Student: Let's take as our target ribosomal protein L14 from the amoeba Vermamoeba vermiformis, a component of the ribosome's large subunit. The chain shown may be only one domain of it.
Target sequence: MLQHESRVTIVDNSGAKKVMVIQKLGGSNKGLVRQGQVAVVVVKDSDLTRKKTHRSTIHRALVIRSKISLPRTNTFRIRFDETAAILVNKKNLPLGSRIRGPVLQELCEKFPFIGTLSQVII
The binder is a minibinder of 88 residues.
Starting binder sequence: MEEKLIKIVKKALGEKAKDVDKIPFDFYKDGDIKKLAIAVKFKNGDIFYIDVKSDGDKIYISNGGDIKLSKEIKKELKEVFKEFIKLQ

Predicted structure:
Amino acid sequence: MLQHESRVTIVDNSGAKKVMVIQKLGGSNKGLVRQGQVAVVVVKDSDLTRKKTHRSTIHRALVIRSKISLPRTNTFRIRFDETAAILVNKKNLPLGSRIRGPVLQELCEKFPFIGTLSQVII
Amino acid sequence: MEEKLIKIVKKALGEKAKDVDKIPFDFYKDGDIKKLAIAVKFKNGDIFYIDVKSDGDKIYISNGGDIKLSKEIKKELKEVFKEFIKLQ
């Protein structure tokens, strides 16, 4: 559960490791950032060899995992123990080529590229 | 090591193992925490989920869906998880 634009872990191979949310796109700035939402972020920790994603650069991030519990039609709820995102461009296309960890099947329906970058879809 | 993981998960499933389509998994780092995510996909489209993570000291296991992980199965999962850590 994000509070007051806390830091978010980047789980792609774009070069960024941690970012801070500075603005939600298409919604209230007061609410939590949910799976499937895009936010404007600033890089707080990165791979030092990647200039595009150096600290203090600004990017768009698509949230792929969140602490918000979601119901599933197969009789259980899913929540994650941390918030994870990937970097995207203005067209909502990925900057990286791989997503580490599980992604939701519903997210793959909204953003088809996610399924091709992920090894575990749940 | 991958074969060990699949055998452990099928052992935990018991009779349900015959209905499994595939067991994809990914070993990854989420921030500073190492994790092993496992999906159990059934032929009818149902999905069960097992998550194994380490904070450096302890290994924690959680799961979703109708799967019960005995103490023995958890111990076996921890051993395989440690093998994944050694390969990183």
């Amino acid at each position: 559960m994000l509070q007051h634009e806390s830091r978010v872990t980047i789980v792609d191979n774009s070069g960024a490791k941690k970012v801070m949310v500075i603005q939600k796109l298409g919604g209230s700035n007061k609410g939590l950032v949910r799976q499937g939402q895009v936010a404007v972020v600033v890089v707080k920790d990165s791979d030092l060899t990647r200039k595009k994603t150096h600290r203090s650069t600004i990017h768009r991030a698509l949230v792929i995992r969140s602490k918000i519990s979601l119901p599933r039609t197969n009789t259980f709820r899913i929540r994650f123990d941390e918030t994870a995102a990937i970097l995207v461009n203005k067209k909502n296309l990925p900057l990286g080529s791989r997503i580490r960890g599980p992604v939701l099947q519903e997210l793959c329906e909204k953003f088809p590229f996610i399924g091709t970058l992920s090894q575990v879809i749940i | 090591m991958e074969e060990k993981l699949i055998k452990i998960v099928k052992k935990a499933l018991g009779e349900k193992a015959k209905d499994v389509d595939k067991i994809p998994f990914d070993f990854y780092k989420d921030g500073d925490i190492k994790k092993l995510a496992i999906a159990v996909k059934f032929k009818n489209g149902d999905i069960f989920y097992i998550d194994v993570k380490s904070d450096g000291d302890k290994i924690y296991i959680s799961n979703g869906g109708d799967i019960k992980l005995s103490k023995e199965i958890k111990k076996e999962l921890k051993e395989v998880f440690k093998e994944f850590i050694k390969l990183q």
What does the site look like, and how far can we trust what is said about it?

Tutor: Every structure and outcome here is a computer prediction; nothing has been tested in an assay. The site joins several stretches of the target. One holds F80, D81 and E82, so it is partly acidic. Another, R98 to P102, brings two arginines, a glycine and a proline. The chain's end, Q119 to I122, is mostly greasy, and strand residues T73, F76 and I78 lie nearby. So the site offers negative charge, positive charge and apolar surface.

Student: The first variant pairs D26->T on the binder's first strand with Y49->R on its third. How well does it bind compared with the starting design?

Tutor: The model can't settle on how the starting design docks, so neither old residue has a contact we can trust. The prediction is probably less well than before, and the starting design stays the incumbent. The variant has no dependable docking either, so the contacts offer no explanation.

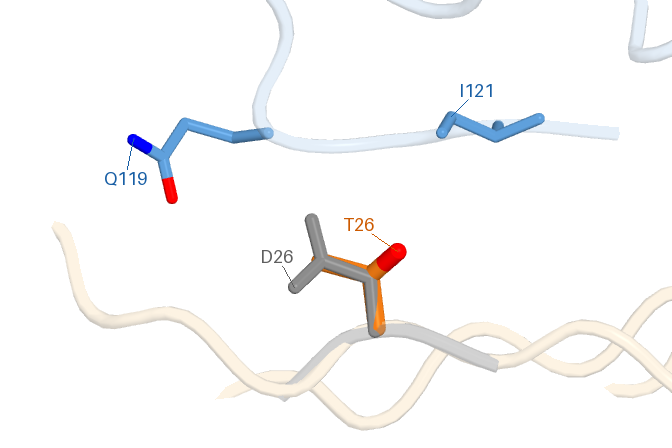
Close-up of D26->T, with the old binder laid onto the new pose, and target residues Q119 and I121; the old side chain is gray, the new one orange and the target's residues blue. In every panel, a dashed line is a polar contact in that particular model; the text counts only contacts that most of the models share.

Student: Next, P24->T on strand 1 and I47->V on strand 3, again on the starting design. Does the pair bring about stronger binding?

Tutor: The old residues again have no reliable contacts. Yes, stronger binding is predicted, and this variant becomes the incumbent. Binder T24 now grazes the target's Q119 and V120, while V47 rests against I122. A small apolar side chain plausibly suits I122, though the two edits can't be credited separately.

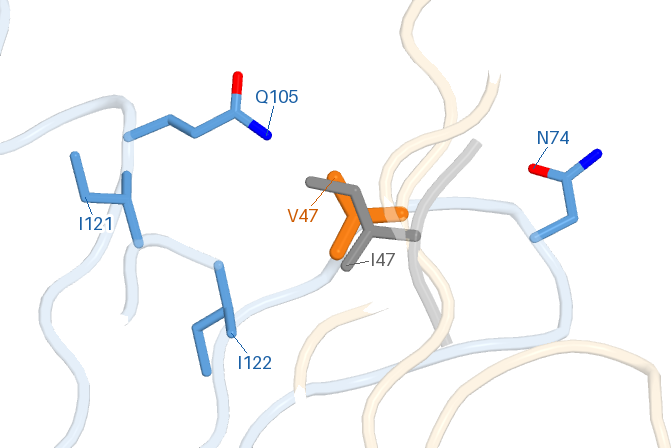
Close-up of I47->V with target residues N74, Q105, I121 and I122.

Student: Now A37->E on strand 2, by itself. Does it weaken or strengthen binding to the target?

Tutor: In the incumbent, A37 sits snugly against the target's P102. The edit is predicted to weaken binding, and by a lot, so the incumbent stays. The model loses its grip on where the binder docks. Probably a longer, charged side chain is a poor replacement for a small apolar one beside a proline.

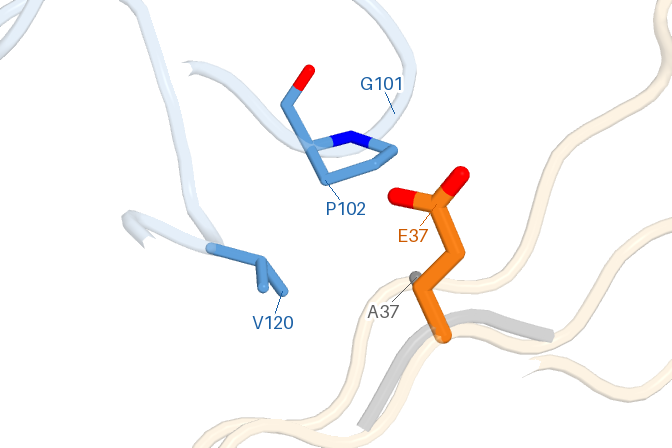
Close-up of A37->E, with the variant laid onto the earlier design's pose, and target residues G101, P102 and V120.

Student: Three edits on strand 1 come together next: F25->R, D26->S and D30->E. How well does this binder bind?

Tutor: F25 only grazes Q119 and V120. D26 does more: it hydrogen-bonds to the backbone of the target's G101 and lies against Q119. D30 sits against E82, an uneasy pairing of two negative charges. The variant is expected to bind far less well than before, so the incumbent is kept. No docking can be trusted now. Losing D26's negative charge near the target's arginines may hurt, but three edits at once hide which one matters.

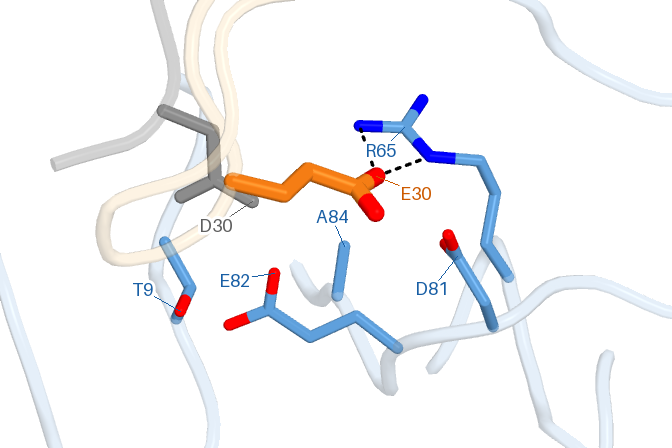
Close-up of D30->E with target residues T9, R65, D81, E82 and A84.

Student: What about T24->L on strand 1 with K34->Y on strand 2? Is the predicted binding stronger than the incumbent's?

Tutor: T24 lightly touches Q119 and V120, and K34 has no lasting contact with the target. No, binding is predicted to weaken greatly, and the incumbent stands. The docked arrangement becomes unreliable. Leucine is bulkier than threonine and may crowd that spot, but K34->Y could equally be at fault.

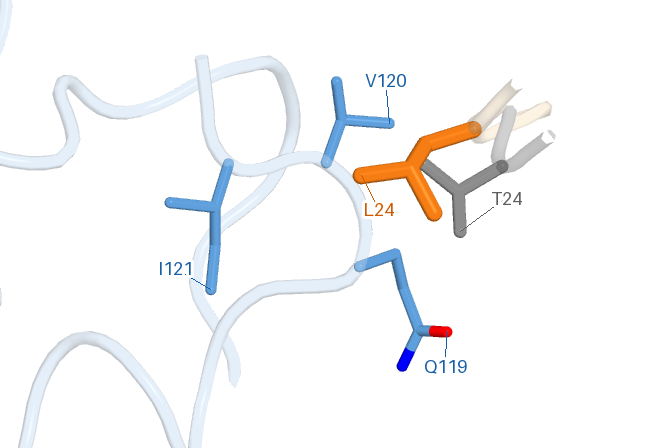
Close-up of T24->L with target residues Q119, V120 and I121.

Student: Then F25->W on strand 1, K35->R on strand 2 and F84->L on the last helix. Do they weaken or strengthen binding?

Tutor: F25 grazes Q119 and V120, K35 forms a salt bridge with the target's D81, and F84 doesn't reach the target. Together they are predicted to strengthen binding, and all three are carried forward. The contacts hardly change: W25 still grazes the same two residues, and R35 keeps the salt bridge. Arginine preserves the positive charge that D81 calls for, but the listed contacts don't explain the gain.

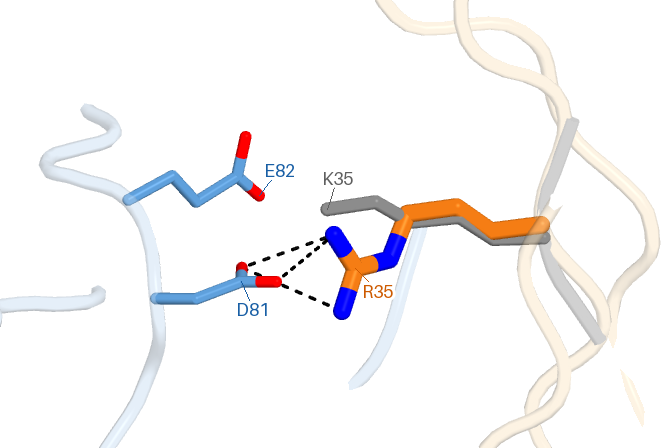
Close-up of K35->R with target residues D81 and E82.

Student: On that new incumbent, two strand 3 edits: Y49->L and K53->E. How well does the result bind?

Tutor: Y49 lies against the target's P102 and I122, and K53 makes a salt bridge with D81. Probably far less well than before, by the prediction, so neither edit is kept. The docking can no longer be pinned down. K53->E would set a negative charge where a positive one met D81, a likely cost, though the loss of Y49's aromatic ring may contribute.

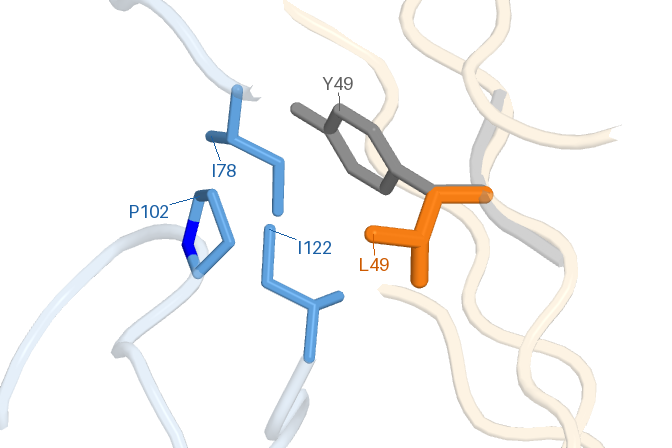
Close-up of Y49->L, with the variant laid onto the earlier design's pose, and target residues I78, P102 and I122.

Student: D51->P is also on strand 3. Does this single edit bring about stronger binding than the incumbent's?

Tutor: D51 has no steady contact with the target. Yes, the prediction is stronger binding, and P51 joins the incumbent. The proline doesn't touch the target either, so the contacts leave the gain unexplained. Any benefit would have to be indirect, perhaps through the binder's own fold.

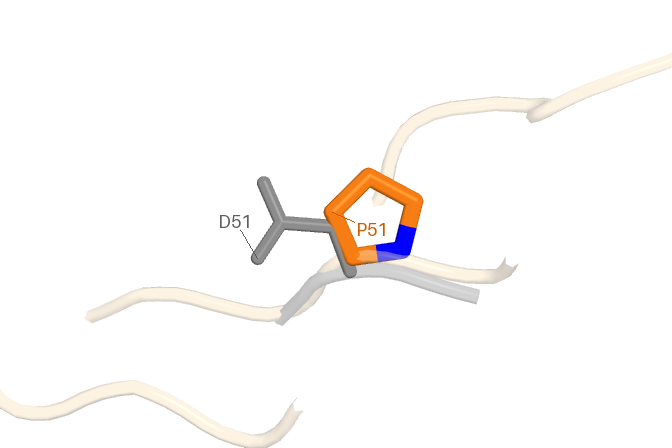
Close-up of D51->P, with no target residue close enough to be drawn.

Student: And K29->E on strand 1, which reverses a charge? Does it weaken or strengthen binding?

Tutor: K29 only brushes the target's R100. Neither, according to the prediction: binding holds about steady, and the incumbent keeps K29. E29 brushes R100 just as lightly. The contact is probably too slight for the charge to count for much.

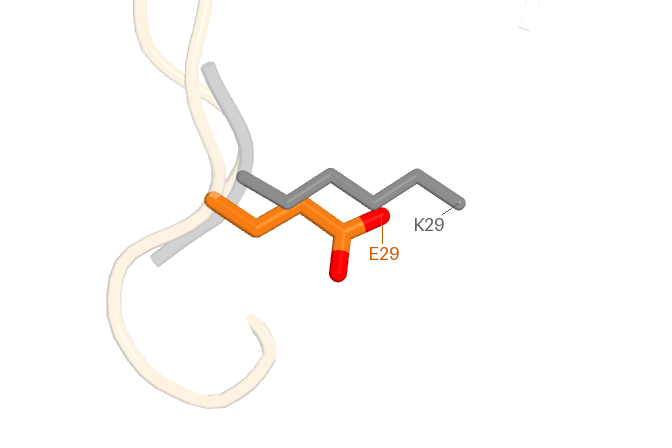
Close-up of K29->E, with no target residue close enough to be drawn.

Student: Moving to a loop, N63->R. How well does this variant bind?

Tutor: N63 makes no steady contact with the target. The prediction is better than before, and R63 is carried forward. Its side chain now hydrogen-bonds to the backbone of the target's T75 and lies along F76. Elsewhere, Y49 gains a contact with I78, and D66 a hydrogen bond to T73. Arginine's length and polarity probably let it use a surface that asparagine leaves untouched.

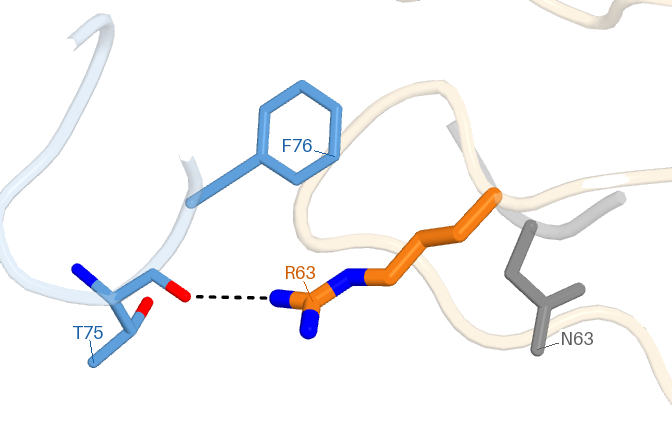
Close-up of N63->R with target residues T75 and F76.

Student: Three edits across three strands now: K29->V, R35->P and V47->H. Is binding predicted to be stronger than the incumbent's?

Tutor: K29 brushes R100, R35 now forms salt bridges with both D81 and E82, and V47 sits against I122. No, a large loss of binding is predicted, and the incumbent is unchanged. The model finds no dependable docking. Proline can't supply the positive charge those two acids were paired with, which is a likely part of the loss, but the edits aren't separated.

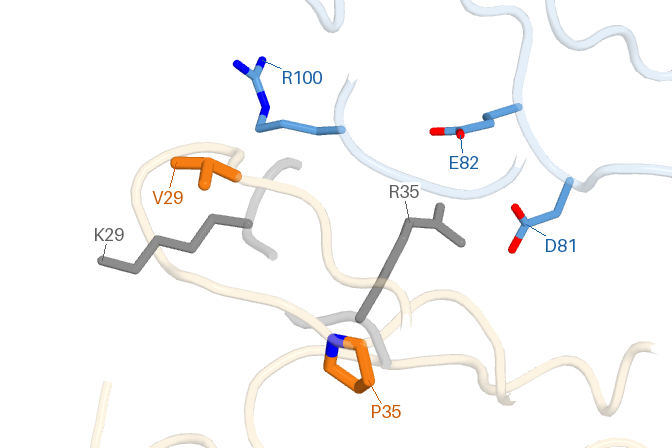
Close-up of K29->V and R35->P, with the variant laid onto the earlier design's pose, and target residues D81, E82 and R100.

Student: Back on strand 1, Y28->H comes with D30->Y. Do they weaken or strengthen binding?

Tutor: Y28 covers the target's R100, G101 and P102, while D30 sits near the like-charged E82. The pair is predicted to weaken binding severely, so the incumbent remains. Where the binder docks becomes uncertain. Histidine is smaller and more polar than tyrosine, perhaps a poorer cover for P102. Removing D30's awkward charge doesn't rescue the pair.

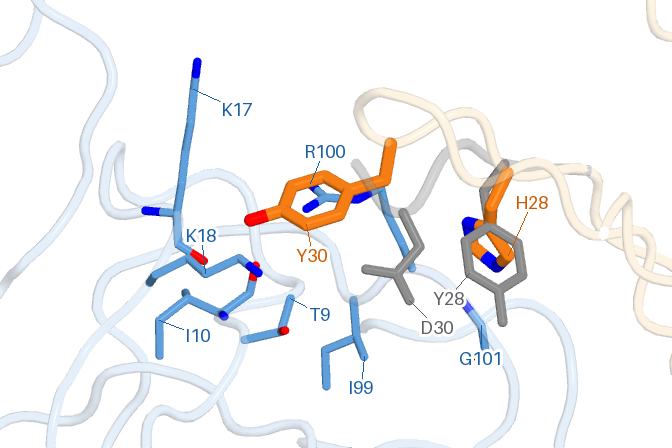
Close-up of D30->Y and Y28->H, with the variant laid onto the earlier design's pose, and target residues T9, I10, K17, K18, I99, R100 and G101.

Student: Try Y28->W alone, then. How well does it bind?

Tutor: The starting point is the same: Y28 against R100, G101 and P102. Probably about as well as before, the prediction says, and the incumbent keeps its tyrosine. W28 covers the same three residues. Either large aromatic ring seems able to do this job.

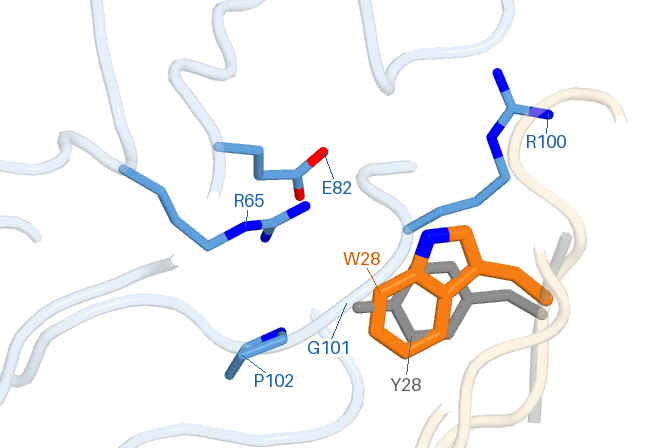
Close-up of Y28->W with target residues R65, E82, R100, G101 and P102.

Student: R35->V gets a variant to itself. Does it give stronger binding than the incumbent?

Tutor: R35 holds salt bridges with the target's D81 and E82. No, binding is predicted to weaken greatly, and the incumbent holds its place. V35 has no steady contact with the target. Y49 also loses I78, and R63 loses both T75 and F76. With only one edit made, the loss traces to this position, most likely because valine has no charge to offer the two acids.

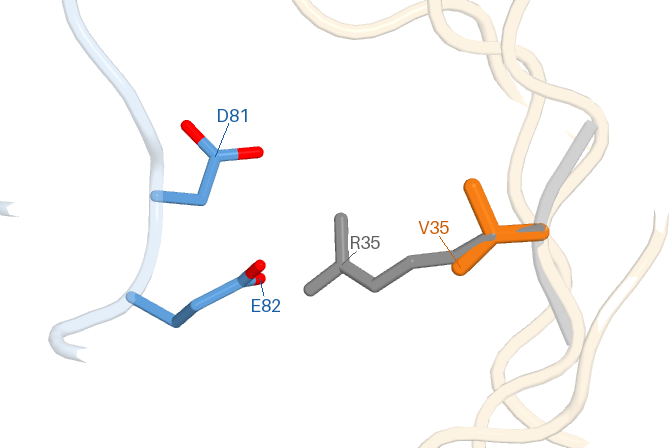
Close-up of R35->V with target residues D81 and E82.

Student: Next, W25->T on strand 1 and A39->Y on strand 2. Weaker or stronger?

Tutor: W25 grazes Q119 and V120, and A39 lightly touches V120, I121 and I122. Much weaker, by the prediction, so both edits are dropped. The model can't place the binder with any certainty. Tyrosine may be too bulky where alanine just fits, but the loss of the tryptophan is tangled up with it.

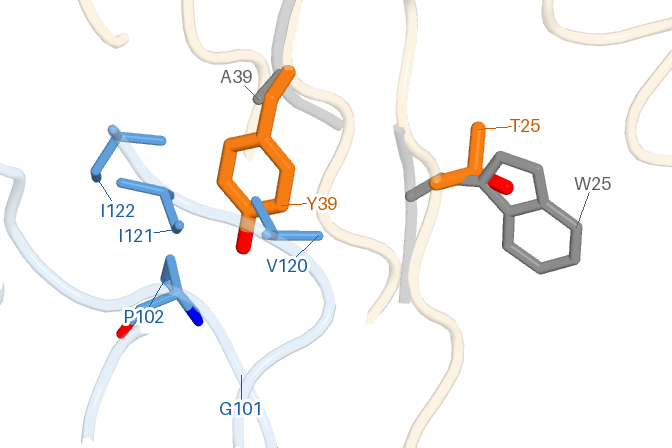
Close-up of A39->Y and W25->T, with the variant laid onto the earlier design's pose, and target residues G101, P102, V120, I121 and I122.

Student: T24->R, on its own. How well does it bind?

Tutor: T24 skims Q119 and V120. Probably far less well than before, as predicted, and T24 stays in the incumbent. R24 touches only V120, and lightly. R35 now also lies against E82, D46 against F76 and Y49 against F80, but Y49 loses I78 and R63 loses T75 and F76. A long, charged side chain seems a poor fit at this spot.

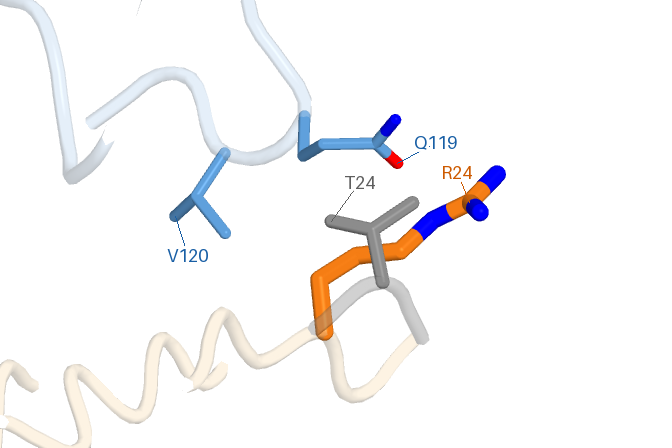
Close-up of T24->R with target residues Q119 and V120.

Student: R35->M is paired with the loop edit G64->R. Does that bring about stronger binding?

Tutor: R35 bridges to D81 and E82, and G64 just touches F76. No, the prediction is much weaker binding, with the incumbent unchanged. The docking is no longer dependable. Methionine has length but no charge, so the lost salt bridges are a reasonable suspect; G64->R may add to the harm.

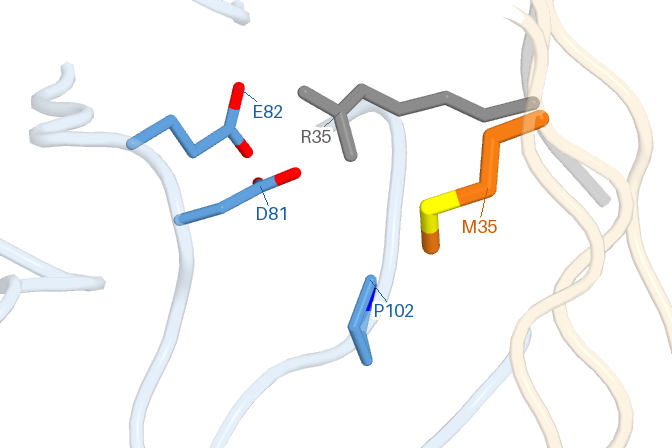
Close-up of R35->M, with the variant laid onto the earlier design's pose, and target residues D81, E82 and P102.

Student: Here are W25->F, G31->D and R35->K together. Do they weaken or strengthen binding?

Tutor: W25 grazes Q119 and V120, G31 has no lasting contact, and R35 pairs with D81 and E82. They are predicted to weaken binding greatly, so the incumbent stays. The binder shifts on the target. F25 touches only V120, K35 keeps E82 but not D81, and D31 gains a salt bridge with the target's K18. Y49 loses I78, and R63 loses T75 and F76. The new salt bridge evidently doesn't make up for the rest, and no single edit can be blamed.

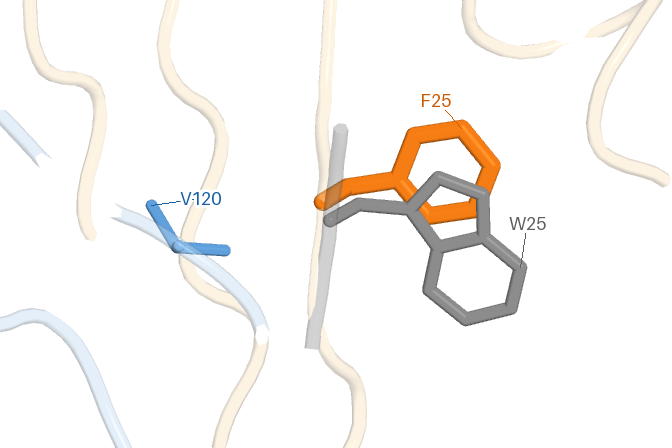
Close-up of W25->F with target residue V120.

Student: And K29->F with A37->Q? How well does that binder bind?

Tutor: K29 brushes R100, and A37 sits against P102. Much less well than before, the model predicts, and neither edit is adopted. Both new residues keep those contacts, but the binder shifts. D46 gains a hydrogen bond to N74 and Y49 a contact with F80, while R63 loses T75 and F76 and D66 loses T73. Glutamine's extra bulk may push on P102, though K29->F could share the blame.

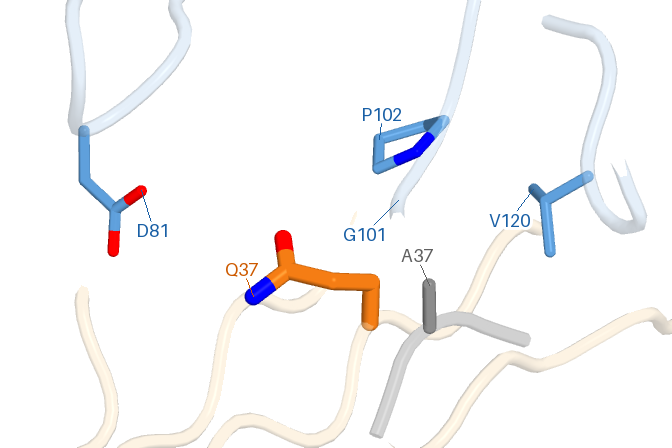
Close-up of A37->Q with target residues D81, G101, P102 and V120.

Student: Which design is the best overall?

Tutor: The variant that added N63->R. It carries P24->T, F25->W, K35->R, I47->V, D51->P, N63->R and F84->L, and is predicted to bind far better than the starting design.
Final binder sequence: MEEKLIKIVKKALGEKAKDVDKITWDFYKDGDIKRLAIAVKFKNGDVFYIPVKSDGDKIYISRGGDIKLSKEIKKELKEVFKELIKLQ

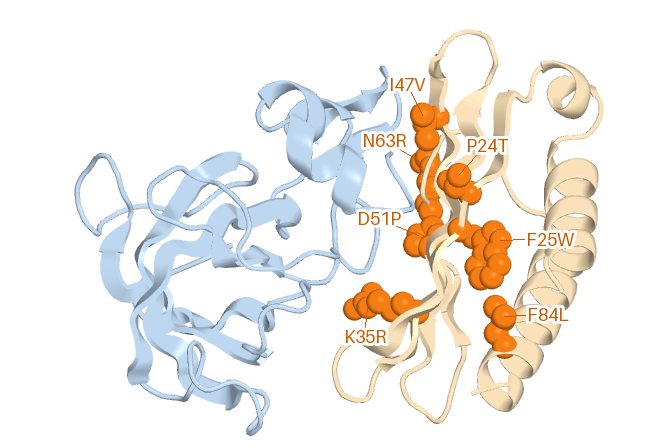
The whole final complex, with the target in pale blue, the binder in pale orange and the side chains that differ from the start as orange spheres.

Student: So what does this target want from a binder?

Tutor: The predictions favor positive charge facing D81 and E82. R35 is the clearest case, since R35->V alone costs a great deal; K53 also pairs with D81, though its only test came with another edit. Facing R98 to P102, they favor a large aromatic at 28, where Y and W do equally well, and a small apolar residue at 37, where E alone is very costly. D26 pairs with R98 and hydrogen-bonds to G101's backbone, so an acid looks sensible there, with less certainty.

Near the chain's end, keep 24 small: R alone does badly. V47 against I122 and Y49 across I78, P102 and I122 suggest apolar and aromatic contacts, but their replacements were only tried in company. At the edge, a long polar arginine at 63 reaches T75 and F76, and D66 hydrogen-bonds to T73 and T75.

Avoid removing the charge at 35, and avoid bulk or charge at 37. Don't count on one new salt bridge to repay lost contacts, and don't expect much from position 29, where reversing the charge changes little. D51->P is a reminder that a predicted gain can come without any visible contact to explain it.